Student: The target is N-acetylmuramoyl-L-alanine amidase from Succinivibrionaceae: MANSPLVSYTKLSPNHSGKRTHTIDRITPHAVVGQLSVERICDCFKDRSRQASCNYAIGADGRIGLCVDEQNRSWCSSSRDNDQRAVTIECASDLTEPYTMKPEVYAAMVDLCVDICRRNGKKRLLWIADRDKALIYEVKSDEMLLTVHRWFARKSCPGNWLFGKLGDLAQEVNSRLGE

The starting minibinder is: DEKEELKKLYKILKKVFKKIKKYNSEPAVQKFKKQEKDMLKNSKLSPEKLLEFIEDVAIQYLL

Folding the sequences together gives this model.
């Protein structure tokens, strides 16, 4: 299993559980809470004491970083089950609600989701806005499900701006996958 | 100017602190208050240093 070719910066975190115990069938985008560079996002996860990580980072200028190899389970969503299934992405955002992301970040997120879906054999990215319906849904072999941190912990992540955009994100990714 | 930028950043810090209080335990909130007090010891605080502090505490307490 290869990492995305869209990566332009790598700083691997020790905070991961090694090889996944489930096939990748989820993507979980996060707001990092700060308009940070990709280098600074990856630095957040460099020390074992942090006890957190993500697979990919998207800095404020849209550059994509790698923090944990895609084949490995990250420590990102406060859910062992979700982290085993999800490629996790930490994206630069405003410091305050609604945690707005810059256009470059959103565009990179679309590009990265398309790449992840293609390389993992997924033909559709799904957004099911209701937590209970989403978590009960049986993801088909050619499907990728969007999940969000707030479904698994008492947190606002990914913030209201991105949460409100996830339907549009999935639609744009699906348009590109439909070729 | 620098004074206007600092004023805006202090408003952002107040909003970040409100979220820190909402999502963290009381011991963690007290740890933040100590970090803030230590930061304020620097009487020549620049906008760049204040922004860096806000980003660091947002990472520490909200990420």
């Amino acid at each position: 299993m290869a990492n995305s070719p869209l990566v332009s910066y790598t700083k691997l975190s020790p905070n991961h559980s090694g090889k996944r115990t489930h096939t990748i069938d989820r993507i979980t985008p996060h707001a990092v809470v700060g308009q940070l560079s990709v280098e600074r996002i990856c630095d957040c996860f460099k020390d074992r004491s942090r006890q957190a990580s993500c697979n990919y980072a998207i800095g404020a200028d849209g550059r994509i970083g790698l923090c944990v190899d895609e084949q490995n389970r990250s420590w990102c969503s406060s859910s062992r089950d979700n982290d085993q299934r999800a490629v996790t992405i930490e994206c630069a955002s405003d410091l305050t609600e609604p945690y707005t992301m810059k256009p470059e970040v959103y565009a990179a997120m679309v590009d990265l989701c398309v790449d992840i879906c293609r390389r993992n054999g997924k033909k559709r990215l799904l957004w099911i806005a209701d937590r209970d319906k989403a978590l009960i849904y049986e993801v088909k072999s050619d499907e990728m499900l969007l999940t969000v941190h707030r479904w698994f912990a008492r947190k606002s992540c990914p913030g209201n701006w991105l949460f409100g955009k996830l339907g549009d994100l999935a639609q744009e990714v699906n348009s590109r996958l439909g070729e | 100017d620098e004074k206007e930028e600092l004023k805006k950043l202090y408003k952002i810090l107040k909003k970040v602190f409100k979220k820190i209080k909402k999502y963290n335990s009381e011991p963690a909130v007290q740890k933040f208050k100590k970090q803030e007090k230590d930061m304020l010891k620097n009487s020549k605080l620049s906008p760049e240093k204040l922004l860096e502090f806000i980003e660091d505490v947002a990472i520490q307490y909200l990420l």

Tutor: All structures and outcomes here come from computation, not experiment.

Student: In the first round, do K19F and L63Q render the binder less effective?

Tutor: Yes, it is predicted to be far less effective. Binder Lys19 only grazes target Glu97 and Tyr99, while Leu63 rests against target Val32, Cys44, Phe45 and Arg50 and makes a backbone hydrogen bond to Lys155. The variant has no reliable placement, and neither mutation can be blamed alone.

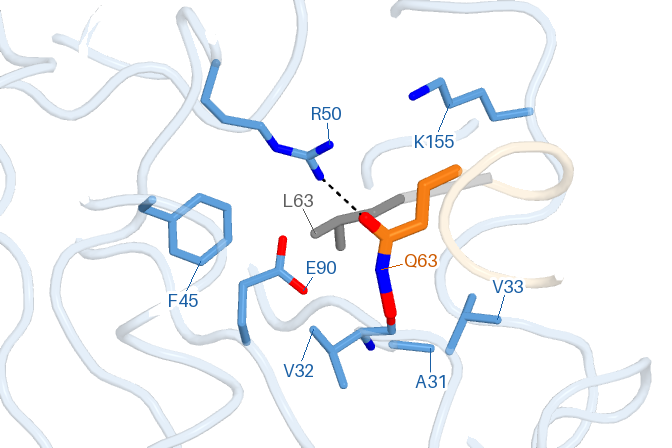
L63Q is shown with the old side chain gray, the new one orange, and target residues, including Val32, Phe45 and Lys155, blue. Only one of the repeated predictions is pictured each time, with dashes for its possible hydrogen bonds; the text counts only contacts that most of the models share.

Student: Are I54V and I59Y likely to strengthen binding?

Tutor: No, they are predicted to weaken it greatly. In the binder's third helix, Ile54 touches target Leu95, and Ile59 touches target Leu36 and Cys44. Valine shortens one side chain and tyrosine may crowd the other site, but no dependable complex emerges to check this. The start remains the working design.

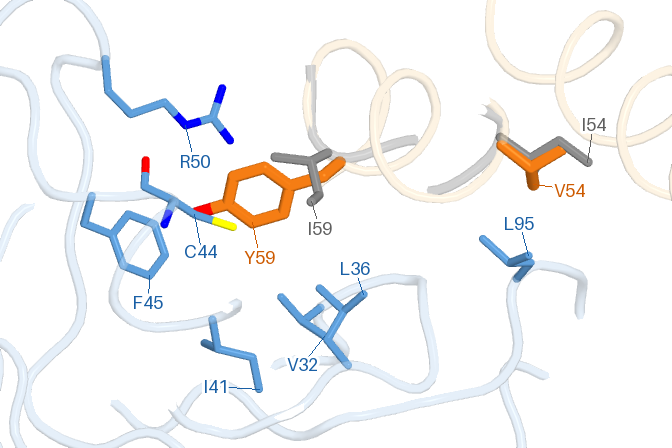
I54V and I59Y are overlaid on the earlier pose near target Leu36, Cys44 and Leu95.

Student: Do E52Q and I59T confer improved recognition of the target?

Tutor: Yes, predicted recognition improves, and both enter the working design. Binder residue 52 only brushes target Arg40 either way. Thr59 gives up target Leu36 but keeps Cys44 and the backbone hydrogen bond to Arg50. A smaller, more polar residue may suit this spot, though this round cannot separate the mutations.

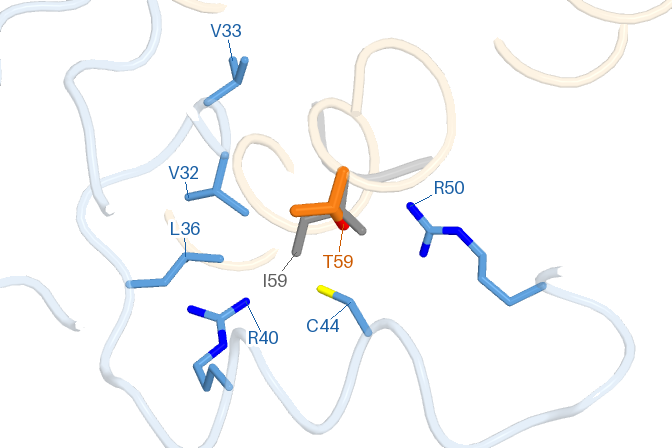
I59T is shown with target Leu36, Cys44 and Arg50.

Student: How would you characterise the effect of Q60Y?

Tutor: Very unfavourable: modelled binding suffers badly. In the third helix, Gln60 hardly reaches target Arg50, whereas tyrosine lies against it and makes a backbone hydrogen bond. Binder Lys19 also gains a hydrogen bond to target Tyr99. However, binder Lys15 loses target Thr96, and binder Tyr23 loses target Arg154 and Lys155, so the local gain may unseat the first helix.

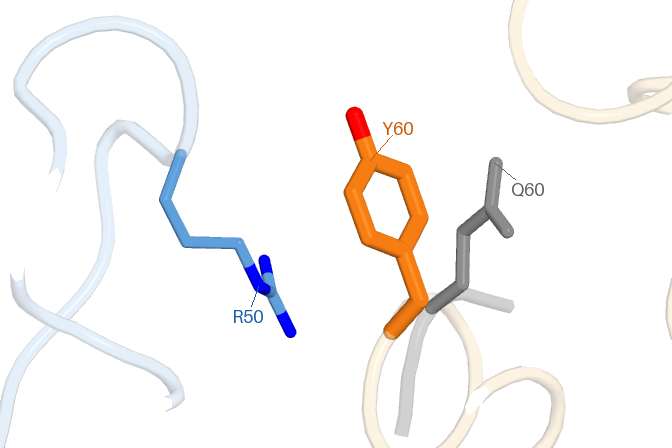
Q60Y is shown beside target Arg50.

Student: Does A58I improve binding?

Tutor: No, it makes predicted binding much worse. Ala58, in the binder's third helix, sits against target Val33. With isoleucine the binder finds no convincing position, suggesting there is room for a methyl group but not a larger, branched chain.

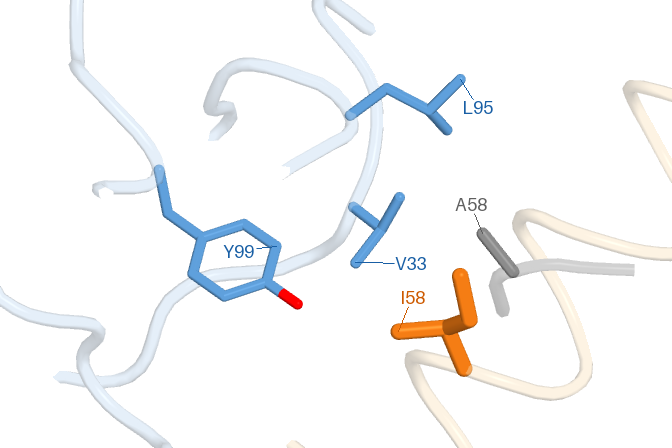
A58I is shown with target Val33, Leu95 and Tyr99.

Student: Do Y23R and L51K make the binder less effective?

Tutor: Yes, far less in the prediction, with no trustworthy binding mode. Tyr23, in the first helix, leans on target Arg154 and Lys155, which could repel an arginine. Binder Leu51 only skims target Leu95, although a lysine there might disturb the binder's own packing. Either could be responsible.

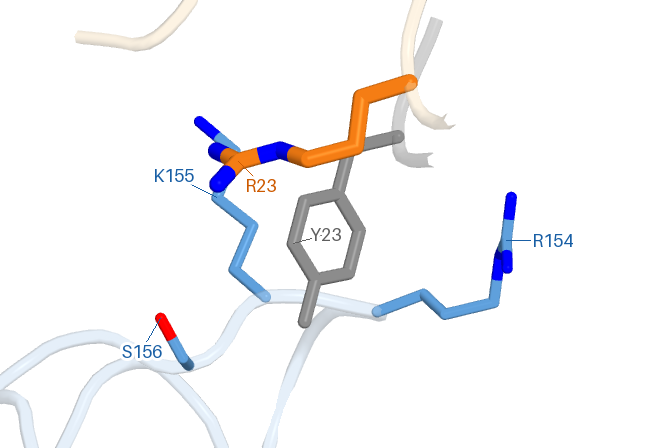
Y23R is shown with target Arg154, Lys155 and Ser156.

Student: Are E55D and L62D likely to strengthen binding?

Tutor: No, they are expected to weaken it sharply. Binder Glu55 forms a salt bridge with target Arg40, and binder Leu62 covers target Val33. Aspartate may be too short at 55, and at 62 it would put charge against a hydrophobic surface. Both are guesses, since the variant cannot be placed reliably.

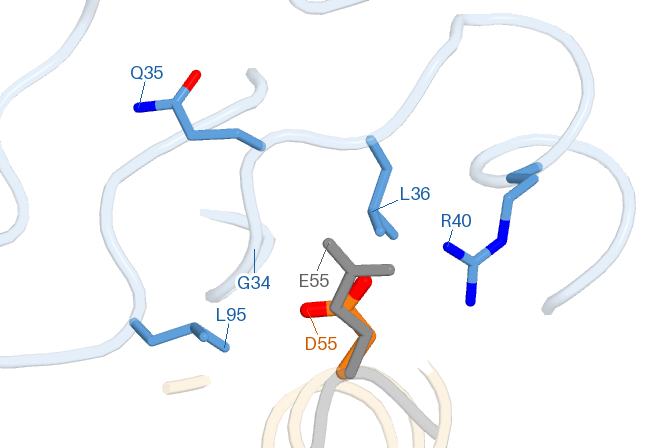
E55D is overlaid on the earlier pose near target Leu36, Arg40 and Leu95.

Student: Does Y23Q confer improved recognition?

Tutor: Yes, computed recognition improves, and the working design takes it. Tyrosine lies against target Arg154 and Lys155. Glutamine keeps the Lys155 contact and hydrogen bonds to both the backbone and side chain of target Ser156. Binder Lys19 also gains a hydrogen bond to that serine. An amide seems to match this polar loop better than a ring does.

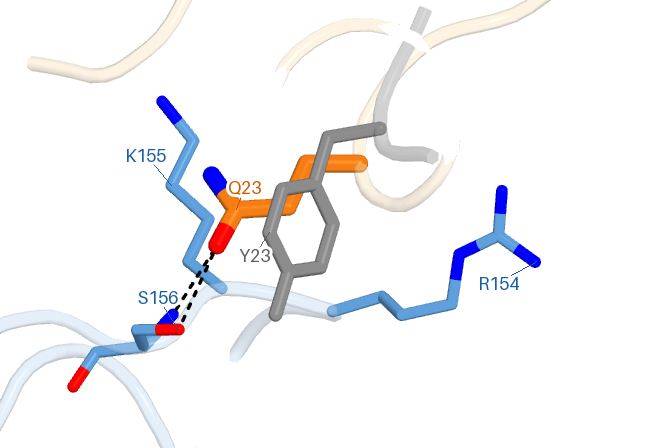
Y23Q is shown with target Arg154, Lys155 and Ser156.

Student: Characterise the effect of the reversal T59I.

Tutor: Unfavourable: predicted binding suffers, so Thr59 stays. Isoleucine regains target Leu36 and keeps Cys44 and Arg50, but binder Leu63 loses touch with target Glu90. This isolates a preference for threonine, perhaps because its smaller size lets the binder's end settle better.

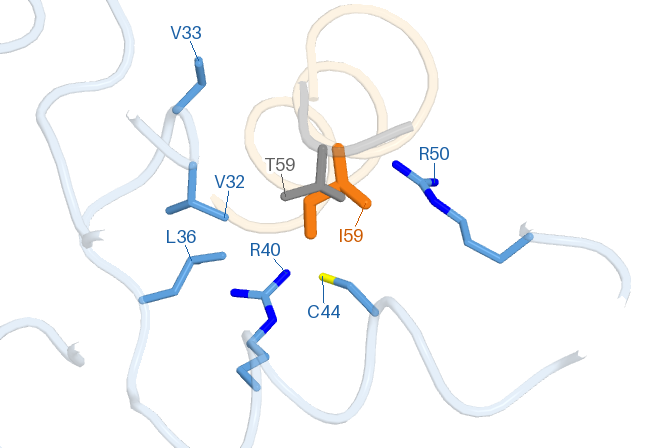
T59I is shown with target Leu36, Cys44 and Arg50.

Student: Does K19S improve binding?

Tutor: Yes, it is predicted to, and it joins the working design. This first-helix position loses its hydrogen bond to target Ser156 and now just grazes Tyr99. Meanwhile, binder Gln23 settles against Ser156, and binder Asn24 and Tyr61 gain backbone hydrogen bonds to target Arg154 and Lys155, respectively. Removing a long, positive side chain may let this positive loop come closer.

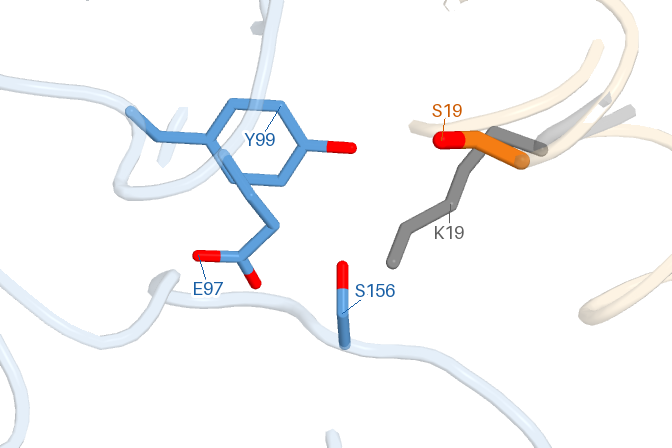
K19S is shown with target Glu97, Tyr99 and Ser156.

Student: Does N24T render the binder less effective?

Tutor: No, it is modelled as about equally effective, and Asn24 stays. Threonine in this binder loop loses the backbone hydrogen bond to target Arg154 and makes no lasting contact, so that bond appears dispensable.

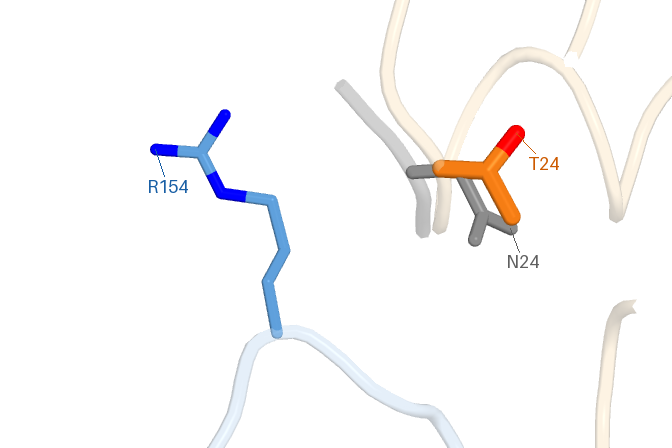
N24T is shown beside target Arg154.

Student: Is L62F likely to strengthen binding?

Tutor: No, predicted binding is much weaker. Both side chains meet target Val33, but with phenylalanine, neighbouring binder Leu63 picks up target Cys44 and loses its backbone hydrogen bond to Lys155. The ring may push the end of the third helix out of position.

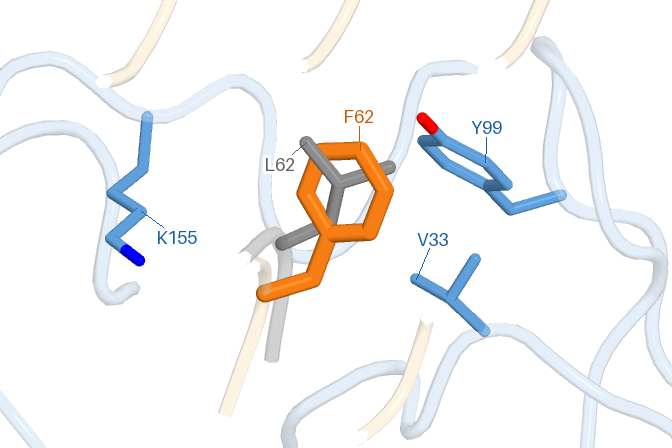
L62F is shown with target Val33, Tyr99 and Lys155.

Student: Does L63Q on its own confer improved recognition?

Tutor: No, predicted recognition is essentially unaffected, and Leu63 stays. Glutamine still fits against target Val32, Phe45 and Glu90, though the backbone hydrogen bond to Lys155 goes, as does a bond from binder Gln23 to target Ser156. This casts suspicion on K19F in the first round, although the surrounding design has changed.

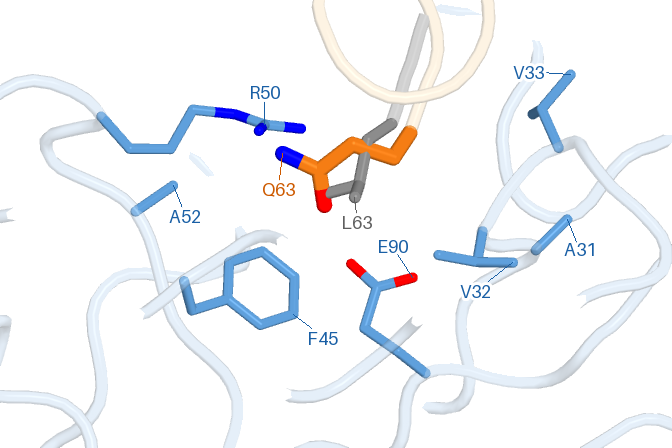
L63Q is shown with target Val32, Phe45 and Glu90.

Student: Characterise the effect of Q52K with T59I.

Tutor: Unfavourable: computed binding suffers. Binder Lys52 brings positive charge near target Arg40, which glutamine only brushes, and Ile59 again reaches target Leu36. Binder Asn24 and Tyr61 lose their backbone hydrogen bonds to the target. Repulsion is plausible, but T59I is unfavourable alone, so the lysine's share is unclear.

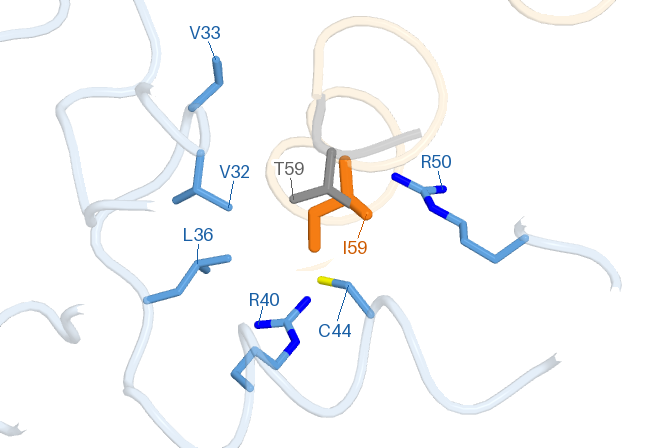
T59I is shown with target Leu36, Arg40 and Cys44.

Student: Does E55R improve binding?

Tutor: No, it makes predicted binding far worse. Arginine still touches target Leu36, but the salt bridge to target Arg40 gives way to neighbouring positive charges, which probably explains the loss. Binder Asn24 also loses its backbone hydrogen bond to target Arg154.

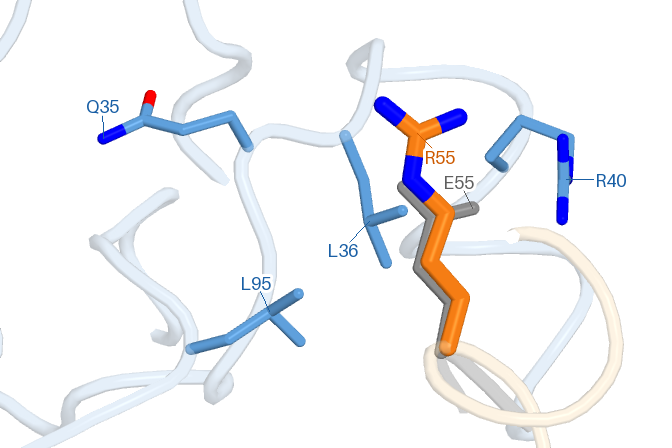
E55R is shown with target Leu36 and Arg40.

Student: Which design is best overall?

Tutor: The working design with K19S, Y23Q, E52Q and I59T, which has a confidently modelled interface and is predicted to bind far better than the start: DEKEELKKLYKILKKVFKSIKKQNSEPAVQKFKKQEKDMLKNSKLSPEKLLQFIEDVATQYLL

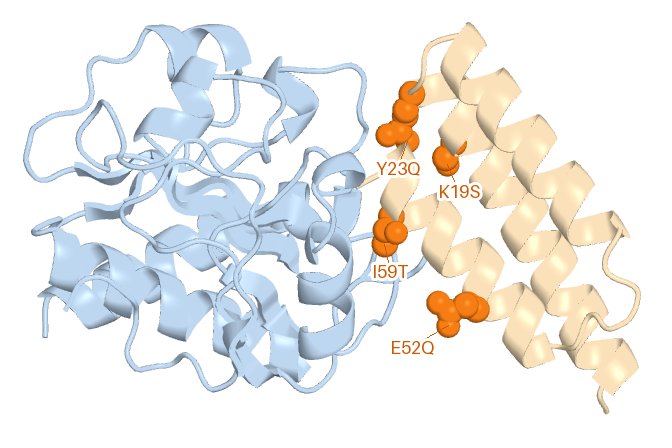
The final complex is shown with the target pale blue, the binder pale orange, and the side chains from K19S, Y23Q, E52Q and I59T as orange spheres.

Student: So what does this target want from a binder?

Tutor: Facing the target loop from Arg154 to Ser156, the predictions favour neutral, polar side chains: a hydrogen-bonding glutamine at binder position 23 and a small serine at 19. Backbone hydrogen bonds from binder residues 22, 24, 61 and 63 also engage that loop.

Along the third helix, they favour glutamate at 55 to pair with target Arg40, threonine over isoleucine at 59 against target Cys44, and alanine at 58 and leucine at 62 against target Val33. Binder position 63 accepts leucine or glutamine beside target Val32, Phe45 and Glu90. Binder Ile12 and Ile54 cover target Leu95, and binder Lys15 meets target Thr96, though none is tested alone.

The predictions argue against positive charge facing target Arg40, especially at 55, and against extra bulk at binder positions 58, 59, 60 and 62, where a larger side chain can keep or add a local contact while costing others elsewhere.